A nanobody and its variants against a DUF402 domain-containing protein

The starting design was a 119-residue nanobody (VHH) that sat against its target with all three CDRs, CDR3 making most of the contacts. The target was a DUF402 domain-containing protein from Paenibacillaceae, or possibly one domain of it.

Target sequence: MPKYEIFKQDNWNMILADVKGTKIEVLEISSEWGEDKHVFYSRPEMMHWVHSHYKPEEFVGRDQEYEQIIENFKKI

Starting design: EVQLVESGGGLVKPGGSLRLSCAASGFTISDYMPAWFRQAPGKEREFVSKIEEDGTTNYADSVKGRFTISRDNAKNSLYLQMNSLRAEDTAVYYCARRAYTMHPDLDIWGQGTLVTVSS

Here is the predicted structure of the unmutated complex.
């Protein structure tokens, strides 16, 4: 099943997605906070969460990173 | 302006209890995964507890069963109830918020509140 690299700052800070049919598992890896897993059963469910979770106001000065994250989620 | 302010630290005897508070301003605390960390003298900062957006809680093994994290969304605040305190719980306790940018230097940290457990 396809695995996707949504965003990678480094090996300790990145966002991955694993797609198995309609099930989508998003893994956020963070050096201070460990690993956080989020499970969705449709792309619309995932995208709703993506837009609420990744906040554009947190990406001021990093707009391209925000756009990359959003666009990469849309491709899976 | 984004800010976290801890309070409630103090001196307590072993076996005692304290309740720490963390007031958030400039953001809605329930939209993030706030946590408590602590740092004892001469040691690295360590994870204590976190609460996820959906309310799921996690604890370091050293505090499980003794500490309880909670959140009051109406007051935009995070709490840590510490029971059965031990000398090894002596530390500066920090409230923290994760930045979902994947840049850990953008995480928000409070200034800390000192907890001293001494007989």
């Amino acid at each position: 099943m396809p695995k996707y690299e949504i965003f990678k700052q480094d090996n300790w800070n990145m966002i991955l997605a694993d797609v198995k049919g309609t099930k989508i598992e998003v893994l956020e890896i963070s050096s201070e906070w460990g690993e956080d897993k989020h499970v969705f059963y449709s792309r619309p469910e995932m995208m709703h969460w993506v837009h609420s979770h990744y906040k554009p106001e947190e990406f001021v000065g990093r707009d391209q990173e925000y756009e990359q994250i959003i666009e990469n989620f849309k491709k899976i | 302006e984004v800010q976290l302010v801890e309070s409630g630290g103090g001196l307590v005897k072993p076996g005692g209890s304290l309740r720490l508070s963390c007031a958030a301003s400039g953001f809605t605390i329930s939209d993030y995964m706030p946590a408590w960390f602590r740092q004892a003298p001469g040691k690295e900062r360590e994870f204590v507890s976190k609460i996820e957006e959906d309310g799921t809680t996690n604890y370091a093994d050293s505090v499980k069963g003794r500490f309880t994290i909670s959140r009051d969304n109406a007051k935009n605040s995070l709490y840590l109830q510490m029971n059965s305190l031990r000398a090894e719980d002596t530390a500066v306790y920090y409230c923290a918020r994760r930045a979902y940018t994947m840049h850990p230097d953008l995480d928000i940290w409070g200034q800390g509140t000192l907890v001293t457990v001494s007989s």

Every structure and binding effect described here was predicted by computation, and none was measured. Numbering runs sequentially along each chain and follows no antibody scheme.

The binder gathered Ala35, Phe37, Ala96, Arg98 and Asp107 around Trp33, on a strand of the target. Nearby, target Asp36 paired with binder Lys50 and Arg98, with the binder's Met33 and Glu52 close by. Further along CDR3, Met102 lay across the target's strands, while Tyr100 and Thr101 reached its helix-and-loop stretch from His53 to Phe59. Each variant was made from the best design so far, its parent, and compared with it.

Variant 1. For H103S, in CDR3, the predicted effect on binding was unfavorable. His103 had rested against target Gln9, Arg62 and Glu65 and hydrogen-bonded to each. The serine variant could not be placed with confidence, but so short a side chain presumably could not span those partners.

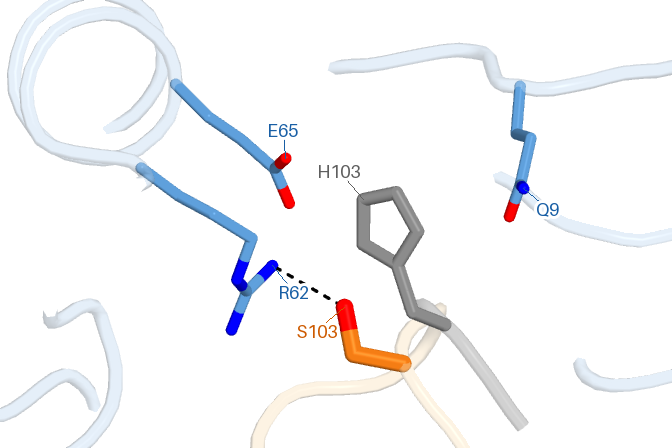
H103S with target Gln9, Arg62 and Glu65, the old side chain in gray, the new one in orange and the target's residues in blue. In every panel, a dashed line is a polar contact in that particular model; a bond that most other predictions lack is treated as absent in the text.

Variant 2. K50M, in CDR2, underperformed the parent in predicted binding. Lys50 had formed a salt bridge with target Asp36, and no reliable pose emerged with methionine. Methionine keeps much of lysine's length without its charge, which suggests that the charge mattered.

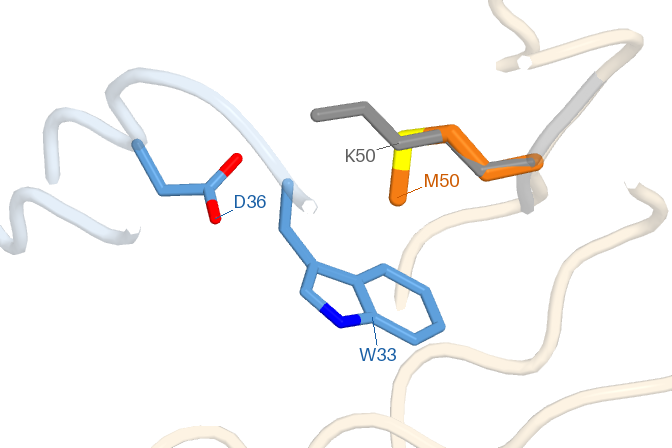
K50M laid onto the parent's pose, with target Trp33 and Asp36.

Variant 3. With H103Q in place, the binder was expected to bind worse. Its modelled placement was too uncertain to show what became of the contacts with target Gln9, Arg62 and Glu65. Glutamine can both donate and accept hydrogen bonds, so the shape of the histidine ring may have counted as well as its polarity.

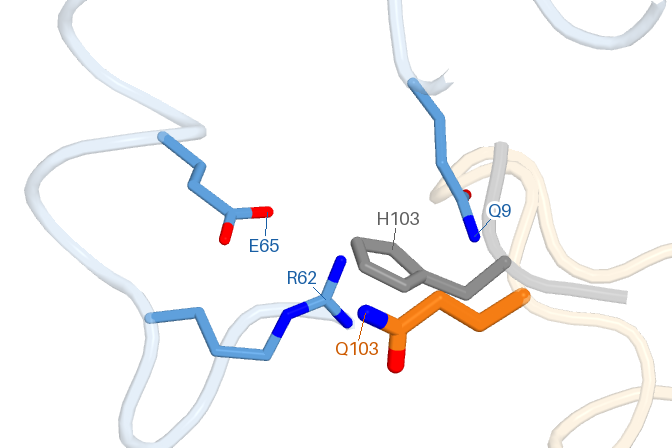
H103Q with target Gln9, Arg62 and Glu65.

Variant 4. K50H probably impaired binding, according to the prediction, and left no dependable pose. Histidine is shorter than lysine and mostly uncharged at neutral pH, making it a poor substitute in the salt bridge to target Asp36. Both swaps at this position were consistent with a need for a long, positive side chain.

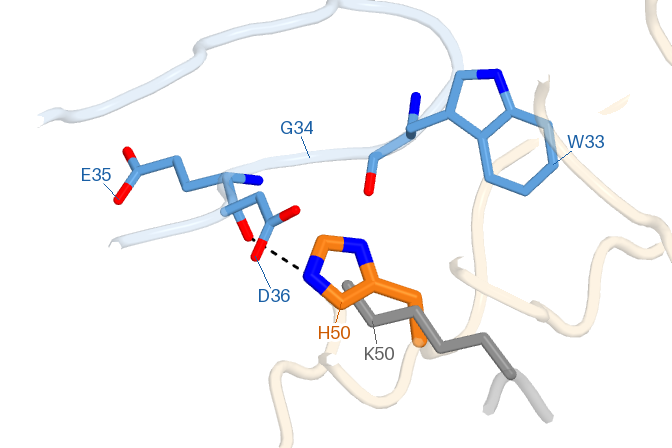
K50H with target Trp33, Gly34, Glu35 and Asp36.

Variant 5. The computed verdict on Y32D, in CDR1, was unfavorable. Tyr32 had leaned on target Lys55 and Glu58 and hydrogen-bonded to the latter. The new contacts could not be assigned, but aspartate would remove the ring's packing surface and could bring a negative charge near that glutamate.

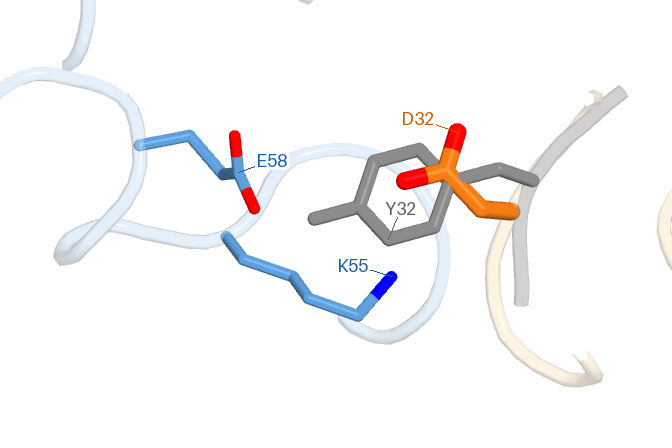
Y32D with target Lys55 and Glu58.

Variant 6. Y32L fell short of the parent in predicted binding and gave no trustworthy pose. Leucine carries no charge, so repulsion could not account for both results at this position. More likely, tyrosine's flat ring and hydroxyl suited target Lys55 and Glu58 in a way neither replacement could. The starting design remained the parent.

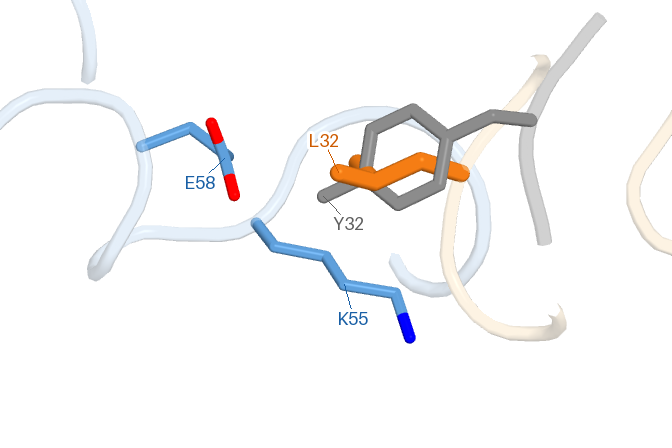
Y32L with target Lys55 and Glu58.

Variant 7. With M33T in CDR1, the binder was predicted to bind better, and this variant became the parent. Met33 had lain against target Asp36, whereas threonine only grazed target Trp33. A small polar residue may be a better neighbor for a carboxylate than a long hydrophobic one, though the contacts alone did not explain the gain.

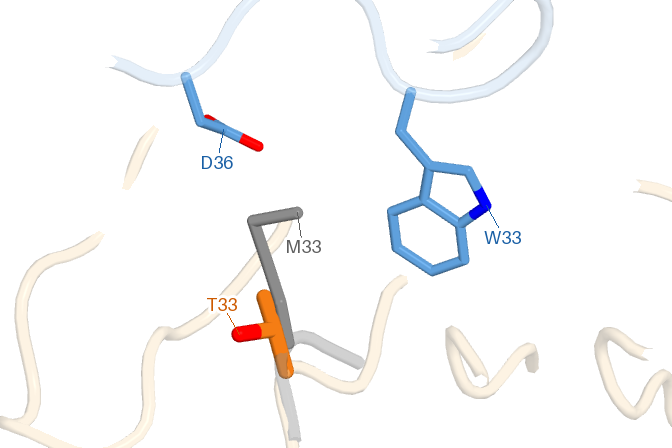
M33T with target Trp33 and Asp36.

Variant 8. A35R, at the end of CDR1, was predicted to impair binding severely. Ala35 had set its methyl group against target Trp33. The arginine variant had no well-defined placement, and I would infer that a long, charged side chain found no room beside the indole.

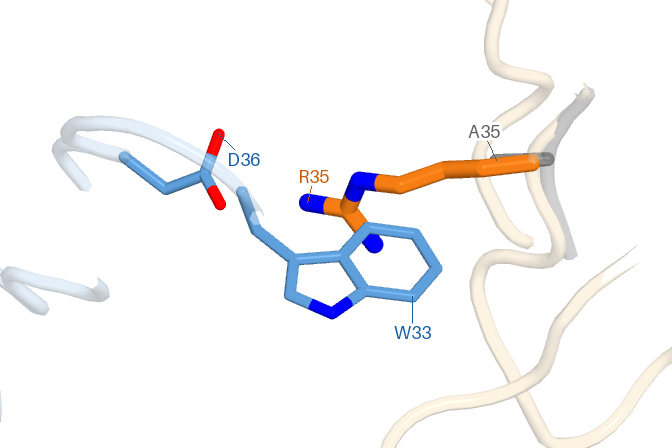
A35R laid onto the parent's pose, with target Trp33 and Asp36.

Variant 9. For R97Y, in CDR3, the computed verdict was strongly unfavorable. Arg97 had made a salt bridge with Glu58 on a target helix, which tyrosine cannot do. Without a reliable model of the complex, the cost of losing that charge could not be separated from the cost of fitting a rigid ring near the base of the loop.

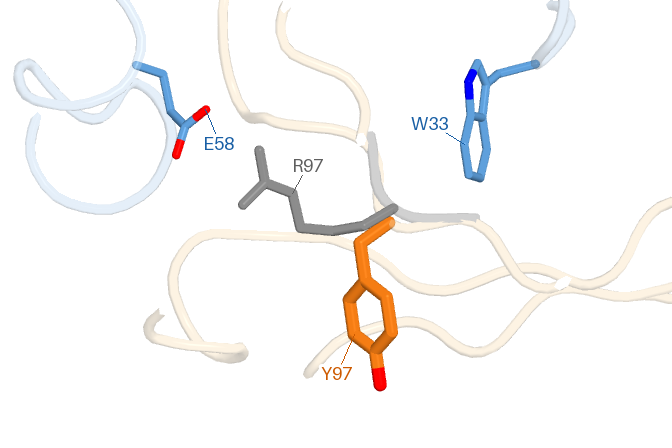
R97Y laid onto the parent's pose, with target Trp33 and Glu58.

Variant 10. D107I, in CDR3, ranked far below the parent in predicted binding. Asp107 had hydrogen-bonded to target Trp33, and isoleucine's branched hydrocarbon offers no acceptor. The variant's pose was unresolved, but it plausibly lost a bond that helped orient the indole.

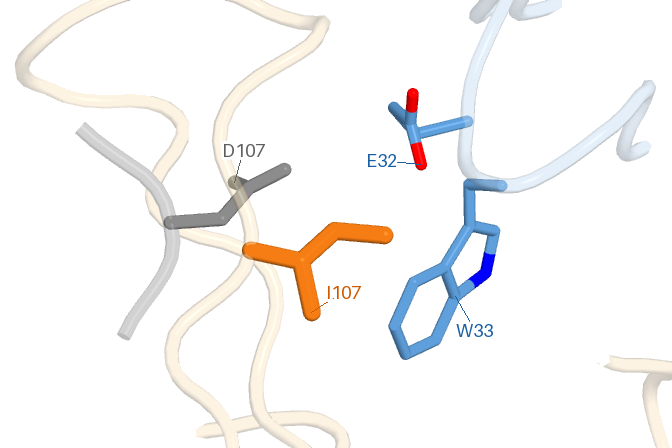
D107I with target Glu32 and Trp33.

Variant 11. With R98F in CDR3, the binder was expected to bind far worse. Arg98 had done two jobs in the parent, lying against target Trp33 and pairing with target Asp36. Phenylalanine might manage the packing but could not supply the charge, a likely reason for the loss, although no convincing pose was available to check it.

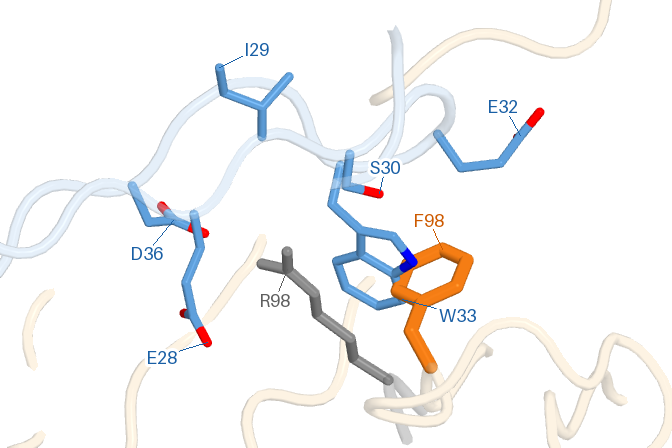
R98F laid onto the parent's pose, with target Glu28, Ile29, Ser30, Glu32, Trp33 and Asp36.

Variant 12. A35L sharply weakened predicted binding and left the binder's placement uncertain. Leucine is nonpolar, like the alanine that had touched target Trp33, but considerably larger. Taken with the arginine result, this pointed to a tight limit on size.

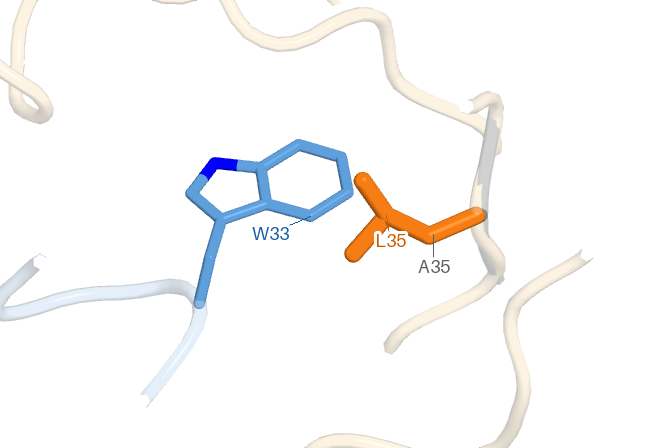
A35L laid onto the parent's pose, with target Trp33.

Variant 13. For E52L in CDR2, together with Y100N and L106D in CDR3, the computed verdict was strongly favorable, and all three swaps were carried forward. Glu52, near the like-charged target Asp36 at the start, had no consistent contact in the parent, whereas leucine settled against that aspartate. Asn100 kept tyrosine's packing with target His53 and Tyr54 and added hydrogen bonds to the side chain and backbone of His53. Leu106 had simply touched target Arg62, while aspartate formed a salt bridge with it.

Elsewhere, binder Thr33 gained a hydrogen bond to target Asp36, and binder Asp31 exchanged its backbone hydrogen bond to target Lys55 for packing and a salt bridge. Binder Arg97 lost its salt bridge to target Glu58, so that pairing was apparently dispensable here. Better matching of charges and polar groups probably underlay the gain, but no single swap could be credited.

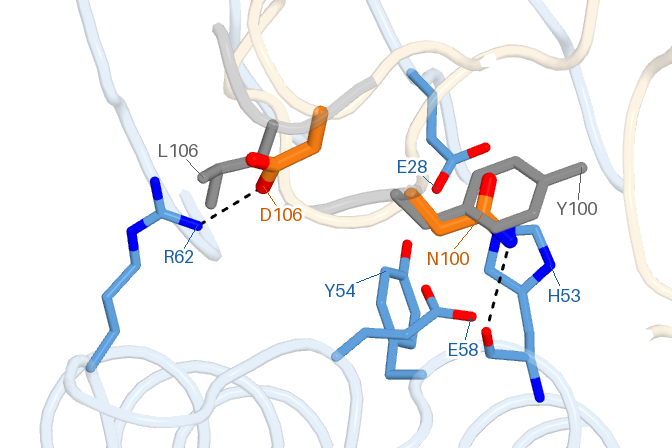
Y100N and L106D with target Glu28, His53, Tyr54, Glu58 and Arg62.

Variant 14. A35S trailed the new parent by a wide margin in predicted binding. Serine still contacted target Trp33 as alanine had, and binder His103 even gained a hydrogen bond to target Arg62, so the contacts did not account for the drop. Burying a hydroxyl without a partner may have been costly. The three swaps here suggested that the side chain needed to be both small and nonpolar.

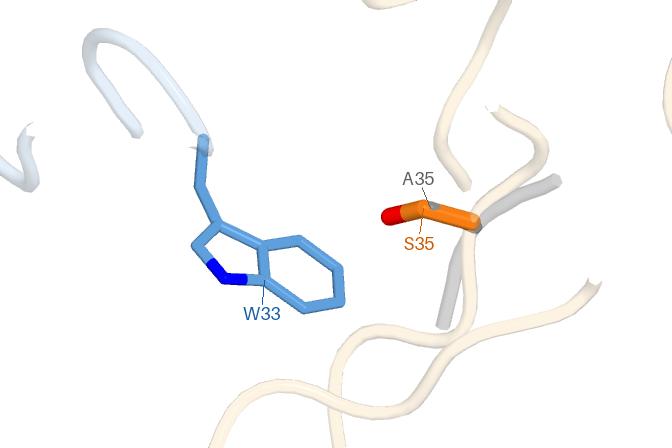
A35S with target Trp33.

Variant 15. With P34Y in CDR1, the binder was predicted to bind better, and this became the parent. Proline and tyrosine alike only brushed target Trp33, and binder Tyr32 lost its packing against target Lys55. The interface therefore offered no clear reason, and the benefit may have lain in the conformation or internal packing of the nanobody itself.

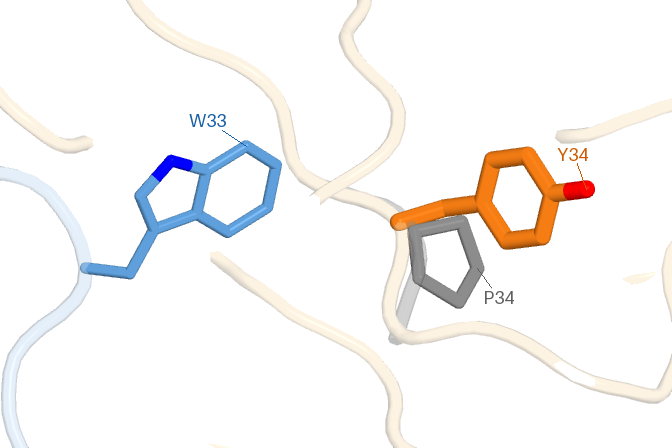
P34Y with target Trp33.

Variant 16. T101I, in CDR3, greatly impaired modelled binding. Thr101 had rested on target Glu58 and Phe59, but isoleucine lay instead against Ile15, Glu28 and Ser30 on the target's strands. Binder Asn100 picked up target Phe59, and binder Met102 picked up target Met14. In CDR1, Tyr32 lost its hydrogen bond to target Glu58, and Asp31 traded its packing and salt bridge with target Lys55 for a backbone hydrogen bond. The larger, more hydrophobic side chain seemed to have rearranged CDR3 at the expense of polar contacts nearby.

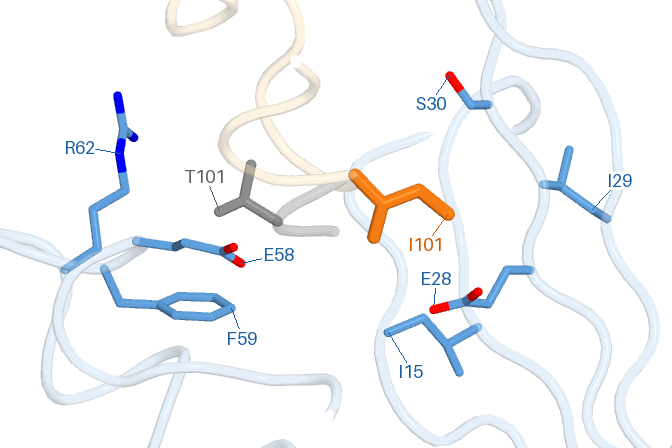
T101I with target Ile15, Glu28, Ile29, Ser30, Glu58, Phe59 and Arg62.

Variant 17. For H103S, now made in the current parent, the predicted effect was again unfavorable. His103 had hydrogen-bonded to target Gln9 and Glu65 and packed against Gln9 and Arg62. Serine made only glancing contact with that arginine, and neighboring binder Met102 lost touch with target Asn13. This supported the earlier inference that serine was too short for the site.

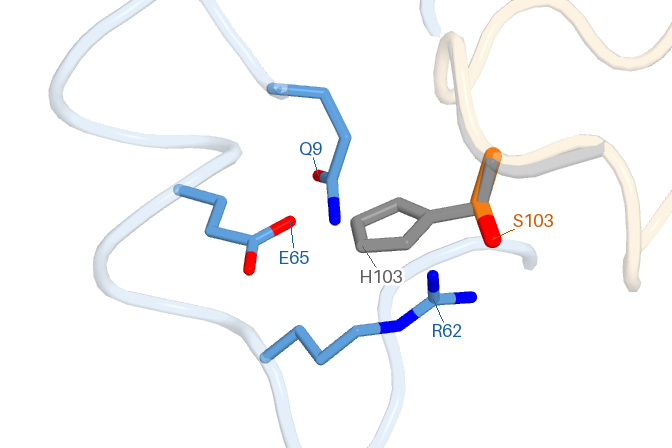
H103S in the later parent, with target Gln9, Arg62 and Glu65.

The best design overall was variant 15, carrying M33T, P34Y, E52L, Y100N and L106D. It ranked far above the start in predicted binding, and its interface was modelled with confidence.

Final design: EVQLVESGGGLVKPGGSLRLSCAASGFTISDYTYAWFRQAPGKEREFVSKILEDGTTNYADSVKGRFTISRDNAKNSLYLQMNSLRAEDTAVYYCARRANTMHPDDDIWGQGTLVTVSS

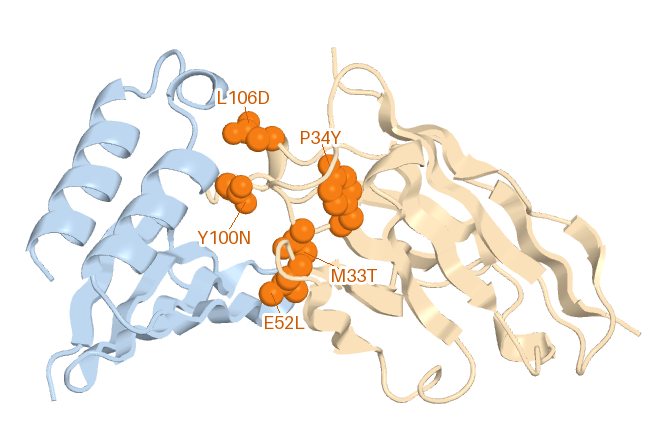
The whole final complex, with the target in pale blue, the binder in pale orange and the side chains that differ from the start as orange spheres.

The predictions favored a binder that fitted closely around target Trp33 and met target Asp36 with positive charge. On the binder, that meant a small, nonpolar Ala35, a hydrogen-bond acceptor at Asp107, and long basic side chains at Lys50 and Arg98. Threonine was preferred to methionine at binder position 33, and tyrosine to proline at 34, though the latter position hardly met the target.

Elsewhere they favored keeping binder His103 between target Gln9, Arg62 and Glu65, and binder Tyr32 and Thr101 against target Glu58. Binder Arg97 was preferred to tyrosine, although its salt bridge did not persist. The binder's Leu52, Asn100 and Asp106 were favored as a set, offering the target an uncharged neighbor for Asp36, an amide for His53 and a carboxylate for Arg62. Binder Met102 covered the target's strands in the final model but was never varied.

The changes to avoid in the binder, by these predictions, were bulk or polarity at 35, loss of positive charge at 50 or 98, and a bulky hydrophobe at 101 or 107. They also argued against giving up the hydrogen-bonding rings at 32 and 103.